# Mutating a minibinder against a Tle cognate immunity protein

The target is the bacterial Tle cognate immunity protein 4 C-terminal domain-containing protein.

Target sequence: MKQFKEIDPLTVAAHPNLVATLPDATDAGNTFYFLLINDYIVLADAQYFTNKRTGKSKWLHYQIEFPKHGLRWFLDTLEGKFFKTAAEGGLPKGKFNDEGVVDGERLKLRRAFNADGEGGGGYAFITLDRKEPESVWSKSYTFTDSLLFEHGMIDTMKEIAKKIDLGQL

Starting minibinder sequence: MNKFLAETLILFEEKGGLSQKTELRVREILRDPEKANELLAFLKEHFGEDIEAVRKDPKSDQAFAFMRKFREFVDTL

Here is the predicted structure of the unmutated complex.
């Protein structure tokens, strides 16, 4: 399994493999970075966070890694499985997830009913074969509906996927 | 890792009840044995009705209320 270094939040904006940047309008100080490394997307967030109780600041960051063709799989799965009713060819009634294999890696997309922590929904994108040490969970990112559909995440993913589809990435 | 803690966290992830920030916070907590023990104690205190509500219907008011308590507790560690 290919391994990837953690991004450095101080230098990621100048990373030579950076293919897109998206400021997170849903979370102050947070920015998403898409890198293309060895035919993999590394999707990272980085946020300069100030603890209001202590006044201390630090960079928070996290990343997931998946085959570059996983972006098209993500988009097609949303449109073809989640946005359609079962009668239209989407997910069966009562099913809230779908899985696929992309370039030898298992990917899962799941409806997240509380993605923003306040009852607002979203989608969890899960790299089933990638686990963090000392965690029971696979590496994953939970996107809110607001981020995906109102604040540029889907549009950013579509732009990258189109370039990959055309052989430009 | 304690089996009950692991099974409960797997349940929460599978039912889609955690925000990204809460998941990241839990991952940090699990790296610290003292904090992981505090998280385990919290989950044991809520064994039964609250955790079962998440299992039965993650969209229910009881499940949402409990997941808010969980997030608030995790934020204190």
């Amino acid at each position: 399994m290919k391994q990837f270094k953690e991004i450095d939040p101080l230098t990621v904006a100048a990373h030579p493999n950076l293919v897109a940047t998206l400021p997170d309008a849903t979370d102050a100080g947070n920015t998403f970075y898409f890198l293309l490394i060895n035919d993999y997307i590394v999707l990272a967030d980085a946020q300069y966070f100030t603890n209001k109780r202590t006044g201390k600041s630090k960079w928070l960051h996290y990343q997931i890694e998946f085959p570059k063709h996983g972006l098209r799989w993500f988009l097609d799965t949303l449109e073809g499985k989640f946005f359609k009713t079962a009668a239209e060819g989407g997910l069966p009634k009562g099913k809230f997830n779908d899985e696929g294999v992309v370039d030898g890696e298992r990917l899962k997309l799941r409806r997240a009913f509380n993605a923003d922590g306040e009852g607002g929904g979203g989608y969890a994108f899960i790299t089933l074969d990638r686990k963090e040490p000392e965690s029971v969970w696979s590496k994953s990112y939970t996107f809110t509906d607001s981020l995906l559909f109102e604040h540029g995440m889907i549009d950013t993913m579509k732009e990258i996927a189109k370039k990959i589809d055309l052989g430009q990435l | 890792m304690n089996k009950f803690l692991a099974e409960t966290l797997i349940l929460f992830e599978e039912k889609g009840g955690l925000s990204q920030k809460t998941e990241l916070r839990v991952r940090e907590i699990l790296r610290d044995p003292e904090k992981a023990n505090e998280l385990l104690a919290f989950l044991k205190e809520h064994f039964g009705e609250d955790i079962e509500a998440v299992r039965k219907d993650p969209k229910s008011d009881q499940a949402f209320a409990f997941m808010r308590k969980f997030r608030e507790f995790v934020d204190t560690l």

All structures and binding outcomes here come from computation rather than measurement.

## Round 1: Leu9 to Phe

Binder Leu9, in helix 1, rests against target Trp137 and shares a hydrogen bond with it through the backbone. Predicted binding is sharply reduced with Phe, so the starting design remains the parent sequence, the one on which the next mutation is made. The variant has no reliable bound structure to inspect, but a rigid aromatic ring may be too large for the space beside the tryptophan.

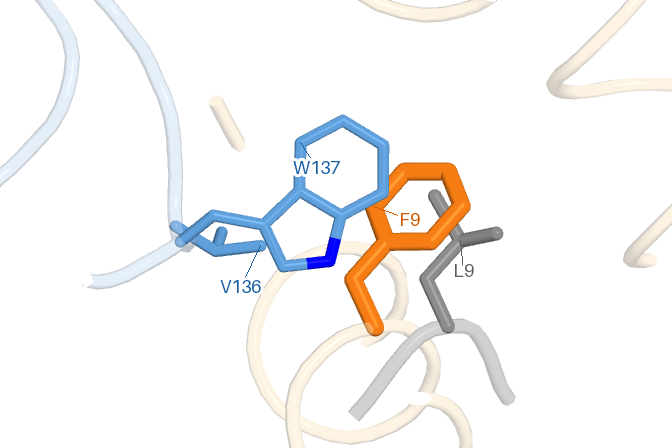
Leu9 to Phe, with the old side chain in gray, the new one in orange, and target Val136 and Trp137 in blue. Each close-up shows one of several predicted models, with close polar atoms joined by dashes; the text counts only contacts that most of the models share.

## Round 2: Gly16 to Met

In binder helix 1, Gly16 forms backbone-to-backbone hydrogen bonds with target loop residues Phe113 and Asn114. The Met variant scores above the parent sequence and replaces it.

Those bonds persist, and contacts appear elsewhere: binder Leu9 meets target Val136, binder Phe64 meets target Phe113, and binder Leu18 gains a backbone hydrogen bond to target Thr142. Replacing flexible glycine may steady this segment and seat the surrounding interface better.

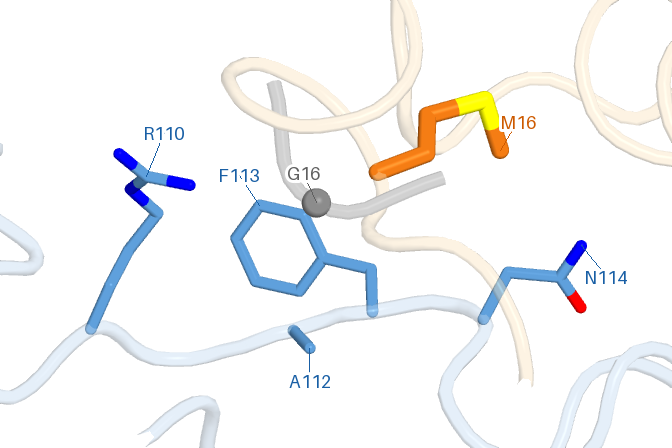
Gly16 to Met, with target Arg110, Ala112, Phe113 and Asn114.

## Round 3: Met16 to Phe

The binder's new Met16 pairs with the backbone of target Phe113 and Asn114. Changing it to Phe is predicted to weaken binding, so Met stays.

Phe16 keeps the bond to Phe113 but only leans against Asn114. Binder Leu9 loses target Val136 and binder Phe64 loses target Asn114, although binder Lys59 picks up target Phe96. The ring probably pushes the paired backbones out of alignment, where a flexible Met can adapt.

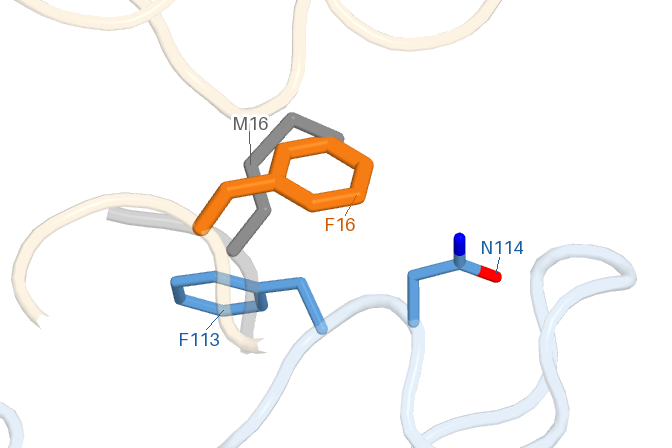
Met16 to Phe, beside target Phe113 and Asn114.

## Round 4: Leu9 to Ala

Binder Leu9 now touches both Val136 and Trp137 in a target loop. With Ala, the design scores far below the parent sequence and is dropped. No dependable binding mode emerges, plausibly because a lone methyl group cannot cover these two hydrophobic side chains.

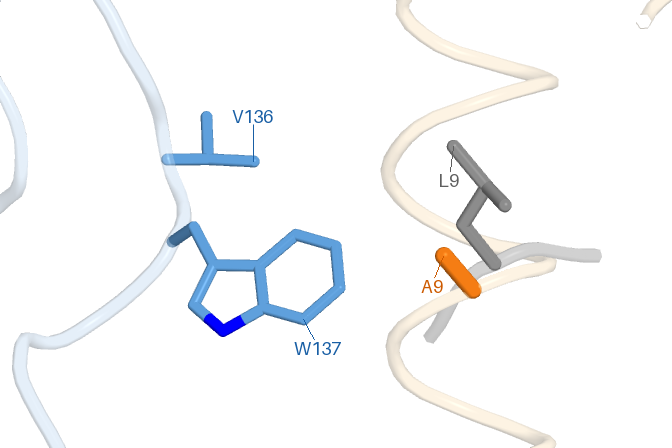
Leu9 to Ala, beside target Val136 and Trp137.

## Round 5: Arg71 to Phe

From binder helix 5, Arg71 hydrogen-bonds to the backbone of target Gly117 and forms a salt bridge with target Glu118. Phe greatly reduces predicted binding, and Arg is kept. The modelled complex is uncertain, but Phe has neither the charge nor the side-chain donors that this acidic loop appears to favor.

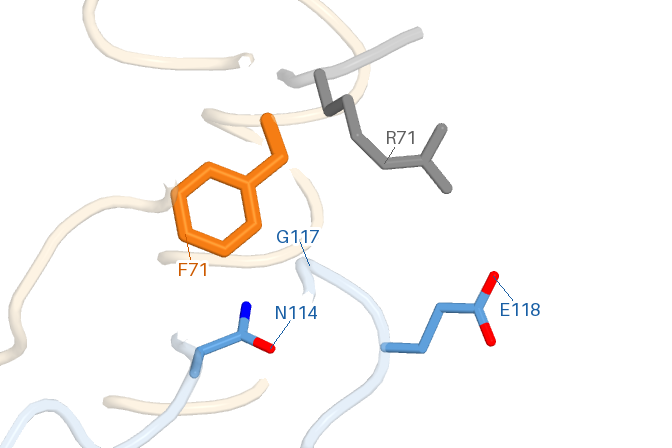
Arg71 to Phe, with target Asn114, Gly117 and Glu118.

## Round 6: Lys15 to Phe

Lys15, in binder helix 1, only grazes target Phe113. The Phe variant scores far below the parent sequence and is set aside. It cannot be placed reliably on the target, and the faint original contact does not explain so large a loss.

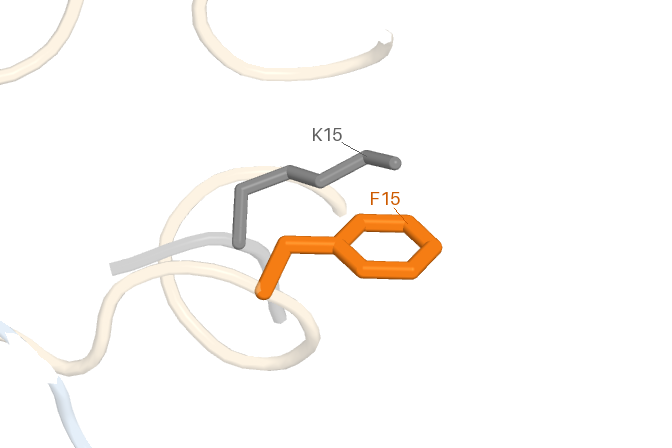
Lys15 to Phe, with no target residue near enough to be drawn.

## Round 7: Arg27 to Asp

In the parent sequence, Arg27 of binder helix 2 makes only glancing contact with target Glu132 and Pro133. Asp is predicted to weaken binding severely, so Arg remains. There is no trustworthy bound structure, but reversing the charge near Glu132 probably turns attraction into repulsion.

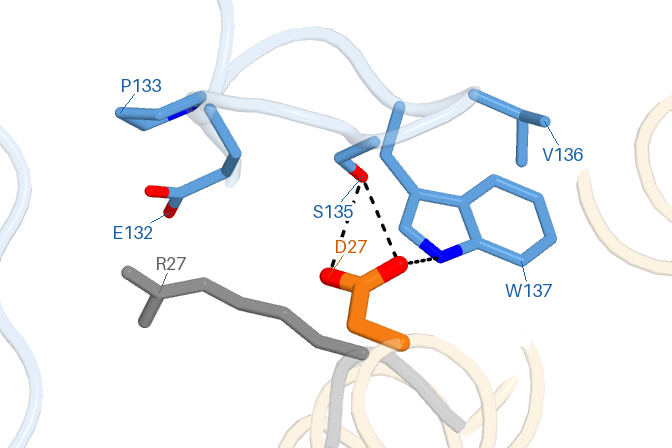
Arg27 to Asp, with target Glu132, Pro133, Ser135, Val136 and Trp137.

## Round 8: Leu9 to Arg

This mutation puts a charged side chain where binder Leu9 lies against target Val136 and Trp137. Predicted binding is heavily reduced, with no convincing docked arrangement, and Leu stays. Burying a charge here is probably costly. Alongside Phe and Ala, the result suggests that both size and hydrophobicity matter.

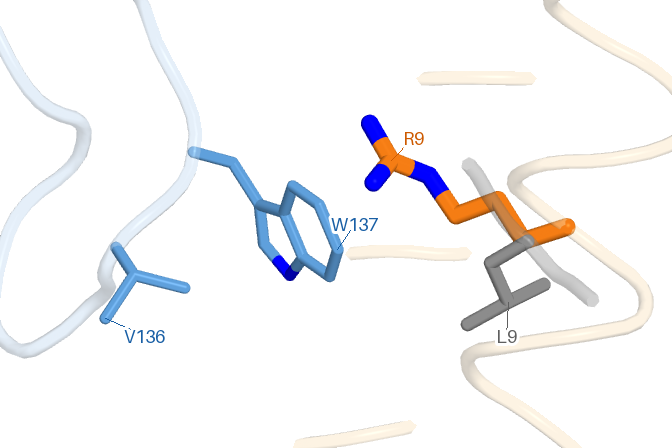
Leu9 to Arg, beside target Val136 and Trp137.

## Round 9: Met67 to Tyr

Binder Met67, in helix 5, just brushes target Asn114. Tyr scores far below the parent sequence and is not kept. The binder's placement becomes uncertain, and the contacts offer no clear cause. The larger ring might crowd the target loop or disturb the binder's own fold.

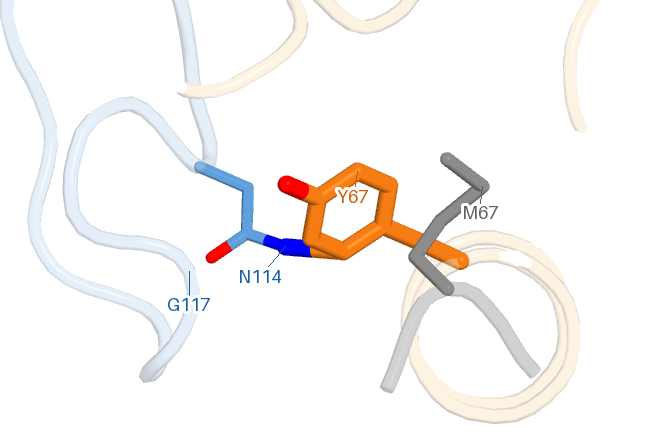
Met67 to Tyr, near target Asn114 and Gly117.

## Round 10: Glu23 to Lys

Glu23, in binder helix 2, lies against target Trp137. Predicted binding is greatly improved with Lys, and this variant becomes the parent sequence.

Lys23 keeps the tryptophan contact and adds a hydrogen bond to Ser140 on a target strand. Its long hydrocarbon stem can cover the ring while its amine reaches a polar partner. Removing a negative charge near the target loop bearing Glu132 and Glu134 may also contribute.

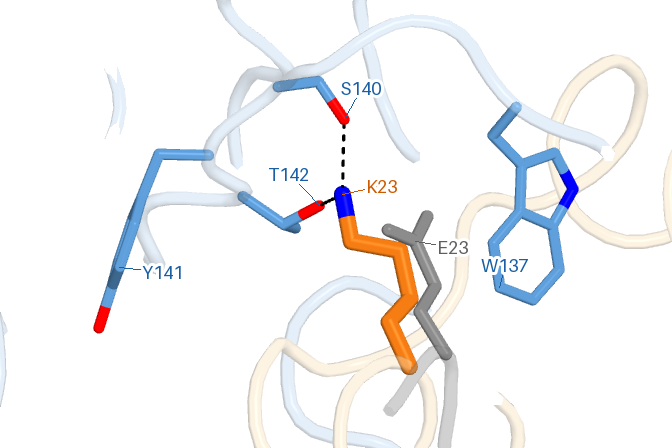
Glu23 to Lys, with target Trp137, Ser140, Tyr141 and Thr142.

## Round 11: Glu13 to Val

Binder Glu13, in helix 1, makes a salt bridge and a backbone hydrogen bond with target Arg110, and also touches target Trp137. Val reduces predicted binding, so Glu is retained.

Val13 preserves the backbone bond and the tryptophan contact, but the salt bridge is gone. Binder Leu9 also loses its hydrogen bond to Trp137, while binder Arg27 gains contact with target Glu132. The missing charge pair is the likeliest cause, though β-branched Val also suits helices poorly.

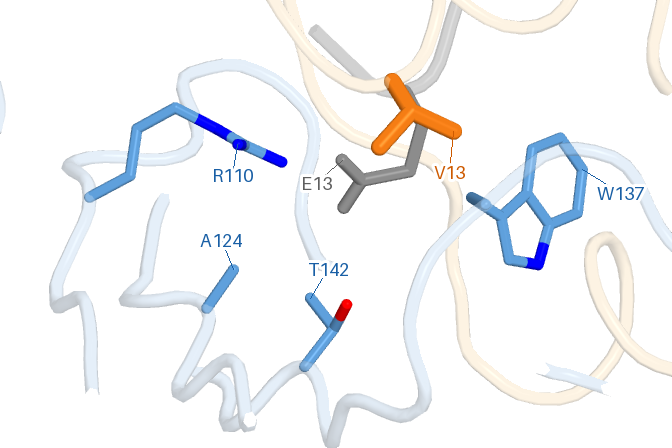
Glu13 to Val, with target Arg110, Ala124, Trp137 and Thr142.

## Round 12: Asp75 to Asn

Asp75, in binder helix 5, has no consistent target partner at this stage. Predicted binding is essentially unchanged with Asn, and the parent sequence stands. Asn75 only skims target Arg53, suggesting that the charge here matters little in this background.

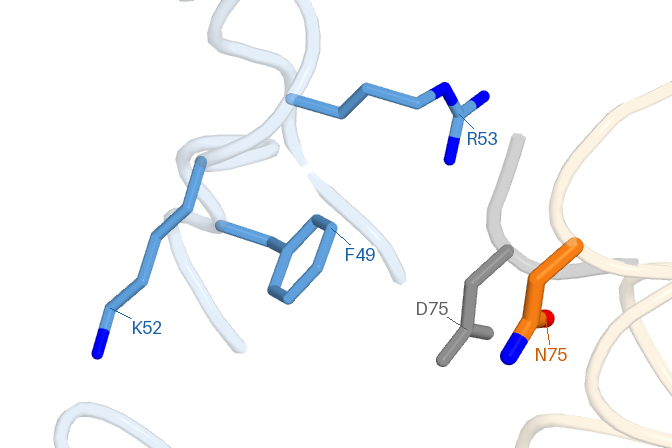
Asp75 to Asn, near target Phe49, Lys52 and Arg53.

## Round 13: Glu72 to Asp

Binder Glu72, also in helix 5, makes no lasting contact with the target. Shortening it to Asp is predicted to strengthen binding, and the mutation joins the parent sequence.

Asp72 forms a salt bridge with target Lys52, perhaps because the shorter side chain holds its carboxylate in a better position. Farther away, binder Gln20 and Lys21 engage target Gln47, and Gln20 bonds to the backbone of target Ser140. Packing is lost between binder Met16 and target Asn114, and between binder Arg71 and target Gly117, so the gain may partly reflect a wider resettling.

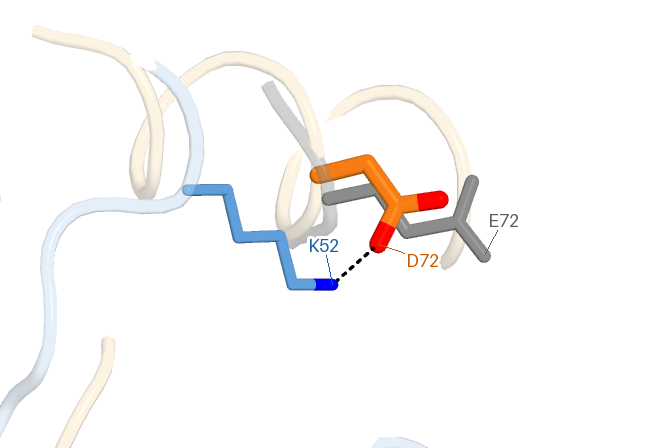
Glu72 to Asp, beside target Lys52.

## Round 14: Gln20 to Ser

From binder helix 2, Gln20 sits against target Gln47 and Tyr141 and hydrogen-bonds to the backbone of target Ser140 and Thr142. The Ser variant scores far below the parent sequence and is discarded.

Ser20 holds on to Tyr141 and Thr142 but loses Gln47 and Ser140. Its neighbors let go too: binder Ser19 of target Asp116, and binder Lys21 of target Gln47. Ser seems too short to span these strands as Gln does.

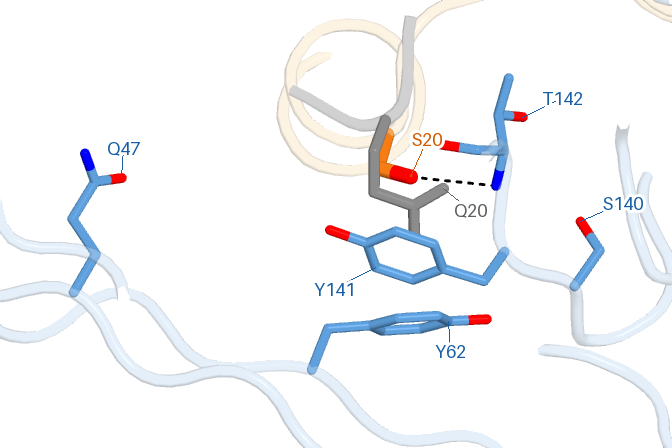
Gln20 to Ser, with target Gln47, Tyr62, Ser140, Tyr141 and Thr142.

## Round 15: Val26 to Thr

Val26, in binder helix 2, is another neighbor of target Trp137. Thr leaves predicted binding about the same, so Val stays. Thr26 touches the ring too, probably because its branched shape is so similar. Binder Arg27 loses a hydrogen bond to the backbone of target His61, and binder Arg31 a salt bridge with target Glu134, at no evident cost.

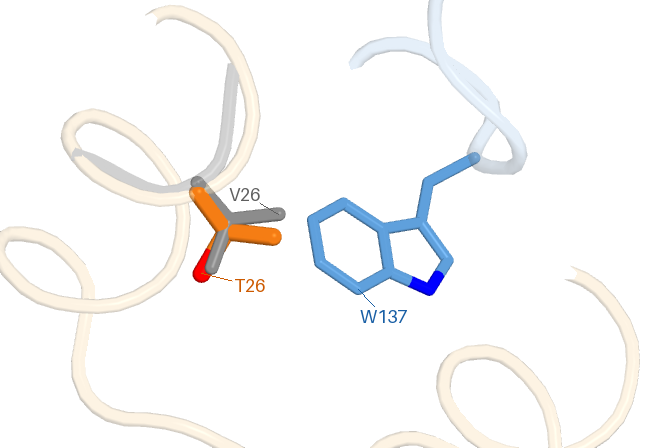
Val26 to Thr, beside target Trp137.

## Round 16: Ile10 to Thr

Binder Ile10, in helix 1, rests on target Val136. The Thr variant scores about level with the parent sequence and is not adopted. Thr10 scarcely reaches Val136 and Trp137, and binder Arg25 comes near the like-charged target Lys58. The Ile10 contact appears to be peripheral.

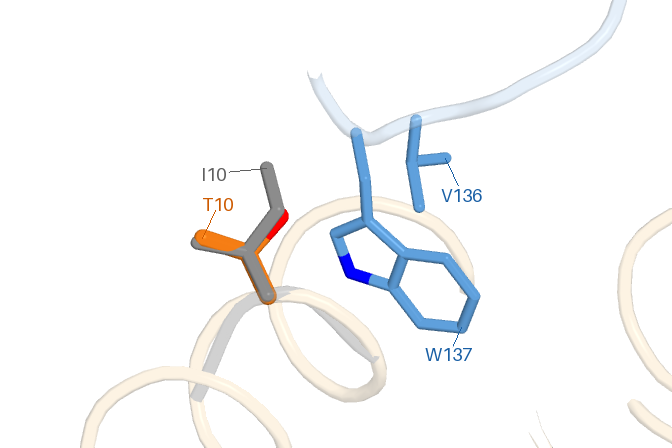
Ile10 to Thr, near target Val136 and Trp137.

## Round 17: Phe47 to Lys

Phe47 lies in a binder loop and has no regular target contact. With Lys, predicted binding is effectively unchanged, and Phe is kept. Lys47 finds no steady partner either, which probably explains the tolerance, although binder Arg27 again loses its bond to target His61.

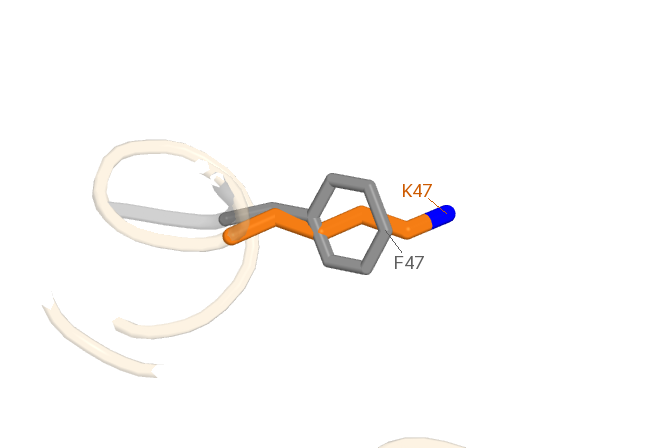
Phe47 to Lys, with no target residue close enough to show.

## Round 18: Lys23 to Met

Binder Lys23 now lies along target Trp137 and hydrogen-bonds to target Ser140 and Thr142. Met scores about the same as the parent sequence, which keeps Lys.

Met23 retains only the tryptophan contact. Binder Gln20 loses target Gln47 and Ser140, binder Lys21 trades its backbone bond to Gln47 for another hydrogen bond to that residue, and binder Arg27 bonds to target Tyr62. Since a neutral side chain does as well, the gain in round 10 may owe more to removing Glu than to the bonds Lys makes.

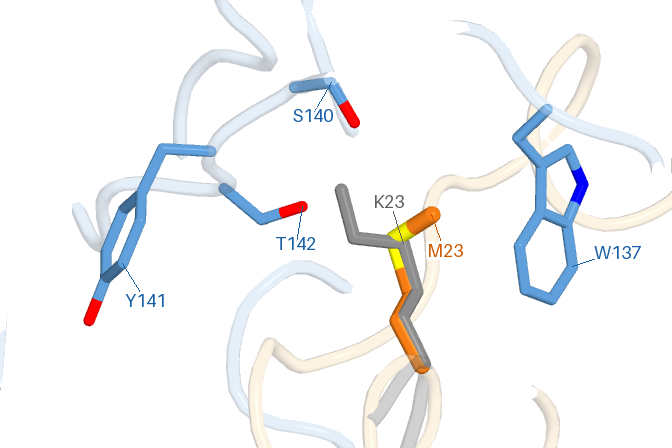
Lys23 to Met, with target Trp137, Ser140, Tyr141 and Thr142.

## The best design and what the predictions favor

The best design carries Gly16 to Met, Glu23 to Lys and Glu72 to Asp. It scores far above the starting design, and its interface is modelled with confidence.

Final sequence: MNKFLAETLILFEEKMGLSQKTKLRVREILRDPEKANELLAFLKEHFGEDIEAVRKDPKSDQAFAFMRKFRDFVDTL

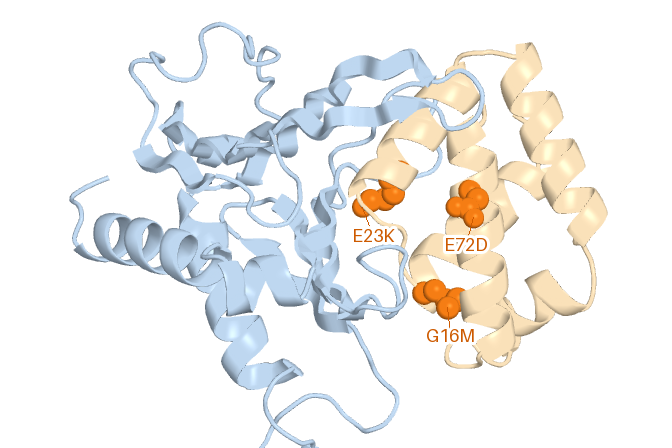
The final complex, with the target in pale blue, the binder in pale orange, and side chains that differ from the start as orange spheres.

The predictions favor a binder that surrounds target Trp137 with well-fitted hydrocarbon. Binder position 9 prefers Leu to Phe, Ala or Arg, and position 23 prefers a long, nonacidic side chain such as Lys or Met. Where binder position 16 pairs with the target backbone, Met is favored over Gly and Phe, while position 20 benefits from the reach and amide of Gln.

Around this center, the predictions favor complementary charges: binder Glu13 with target Arg110, binder Arg71 with target Glu118, and binder Asp72 with target Lys52. Binder positions 10, 26, 47 and 75 each tolerate the one substitution tried, though Asp75 is tested before it engages target Phe49 and Lys52 as it does in the final complex. The models argue against acidic residues at binder positions 23 and 27, and against the aromatic replacements tried at 15, 67 and 71.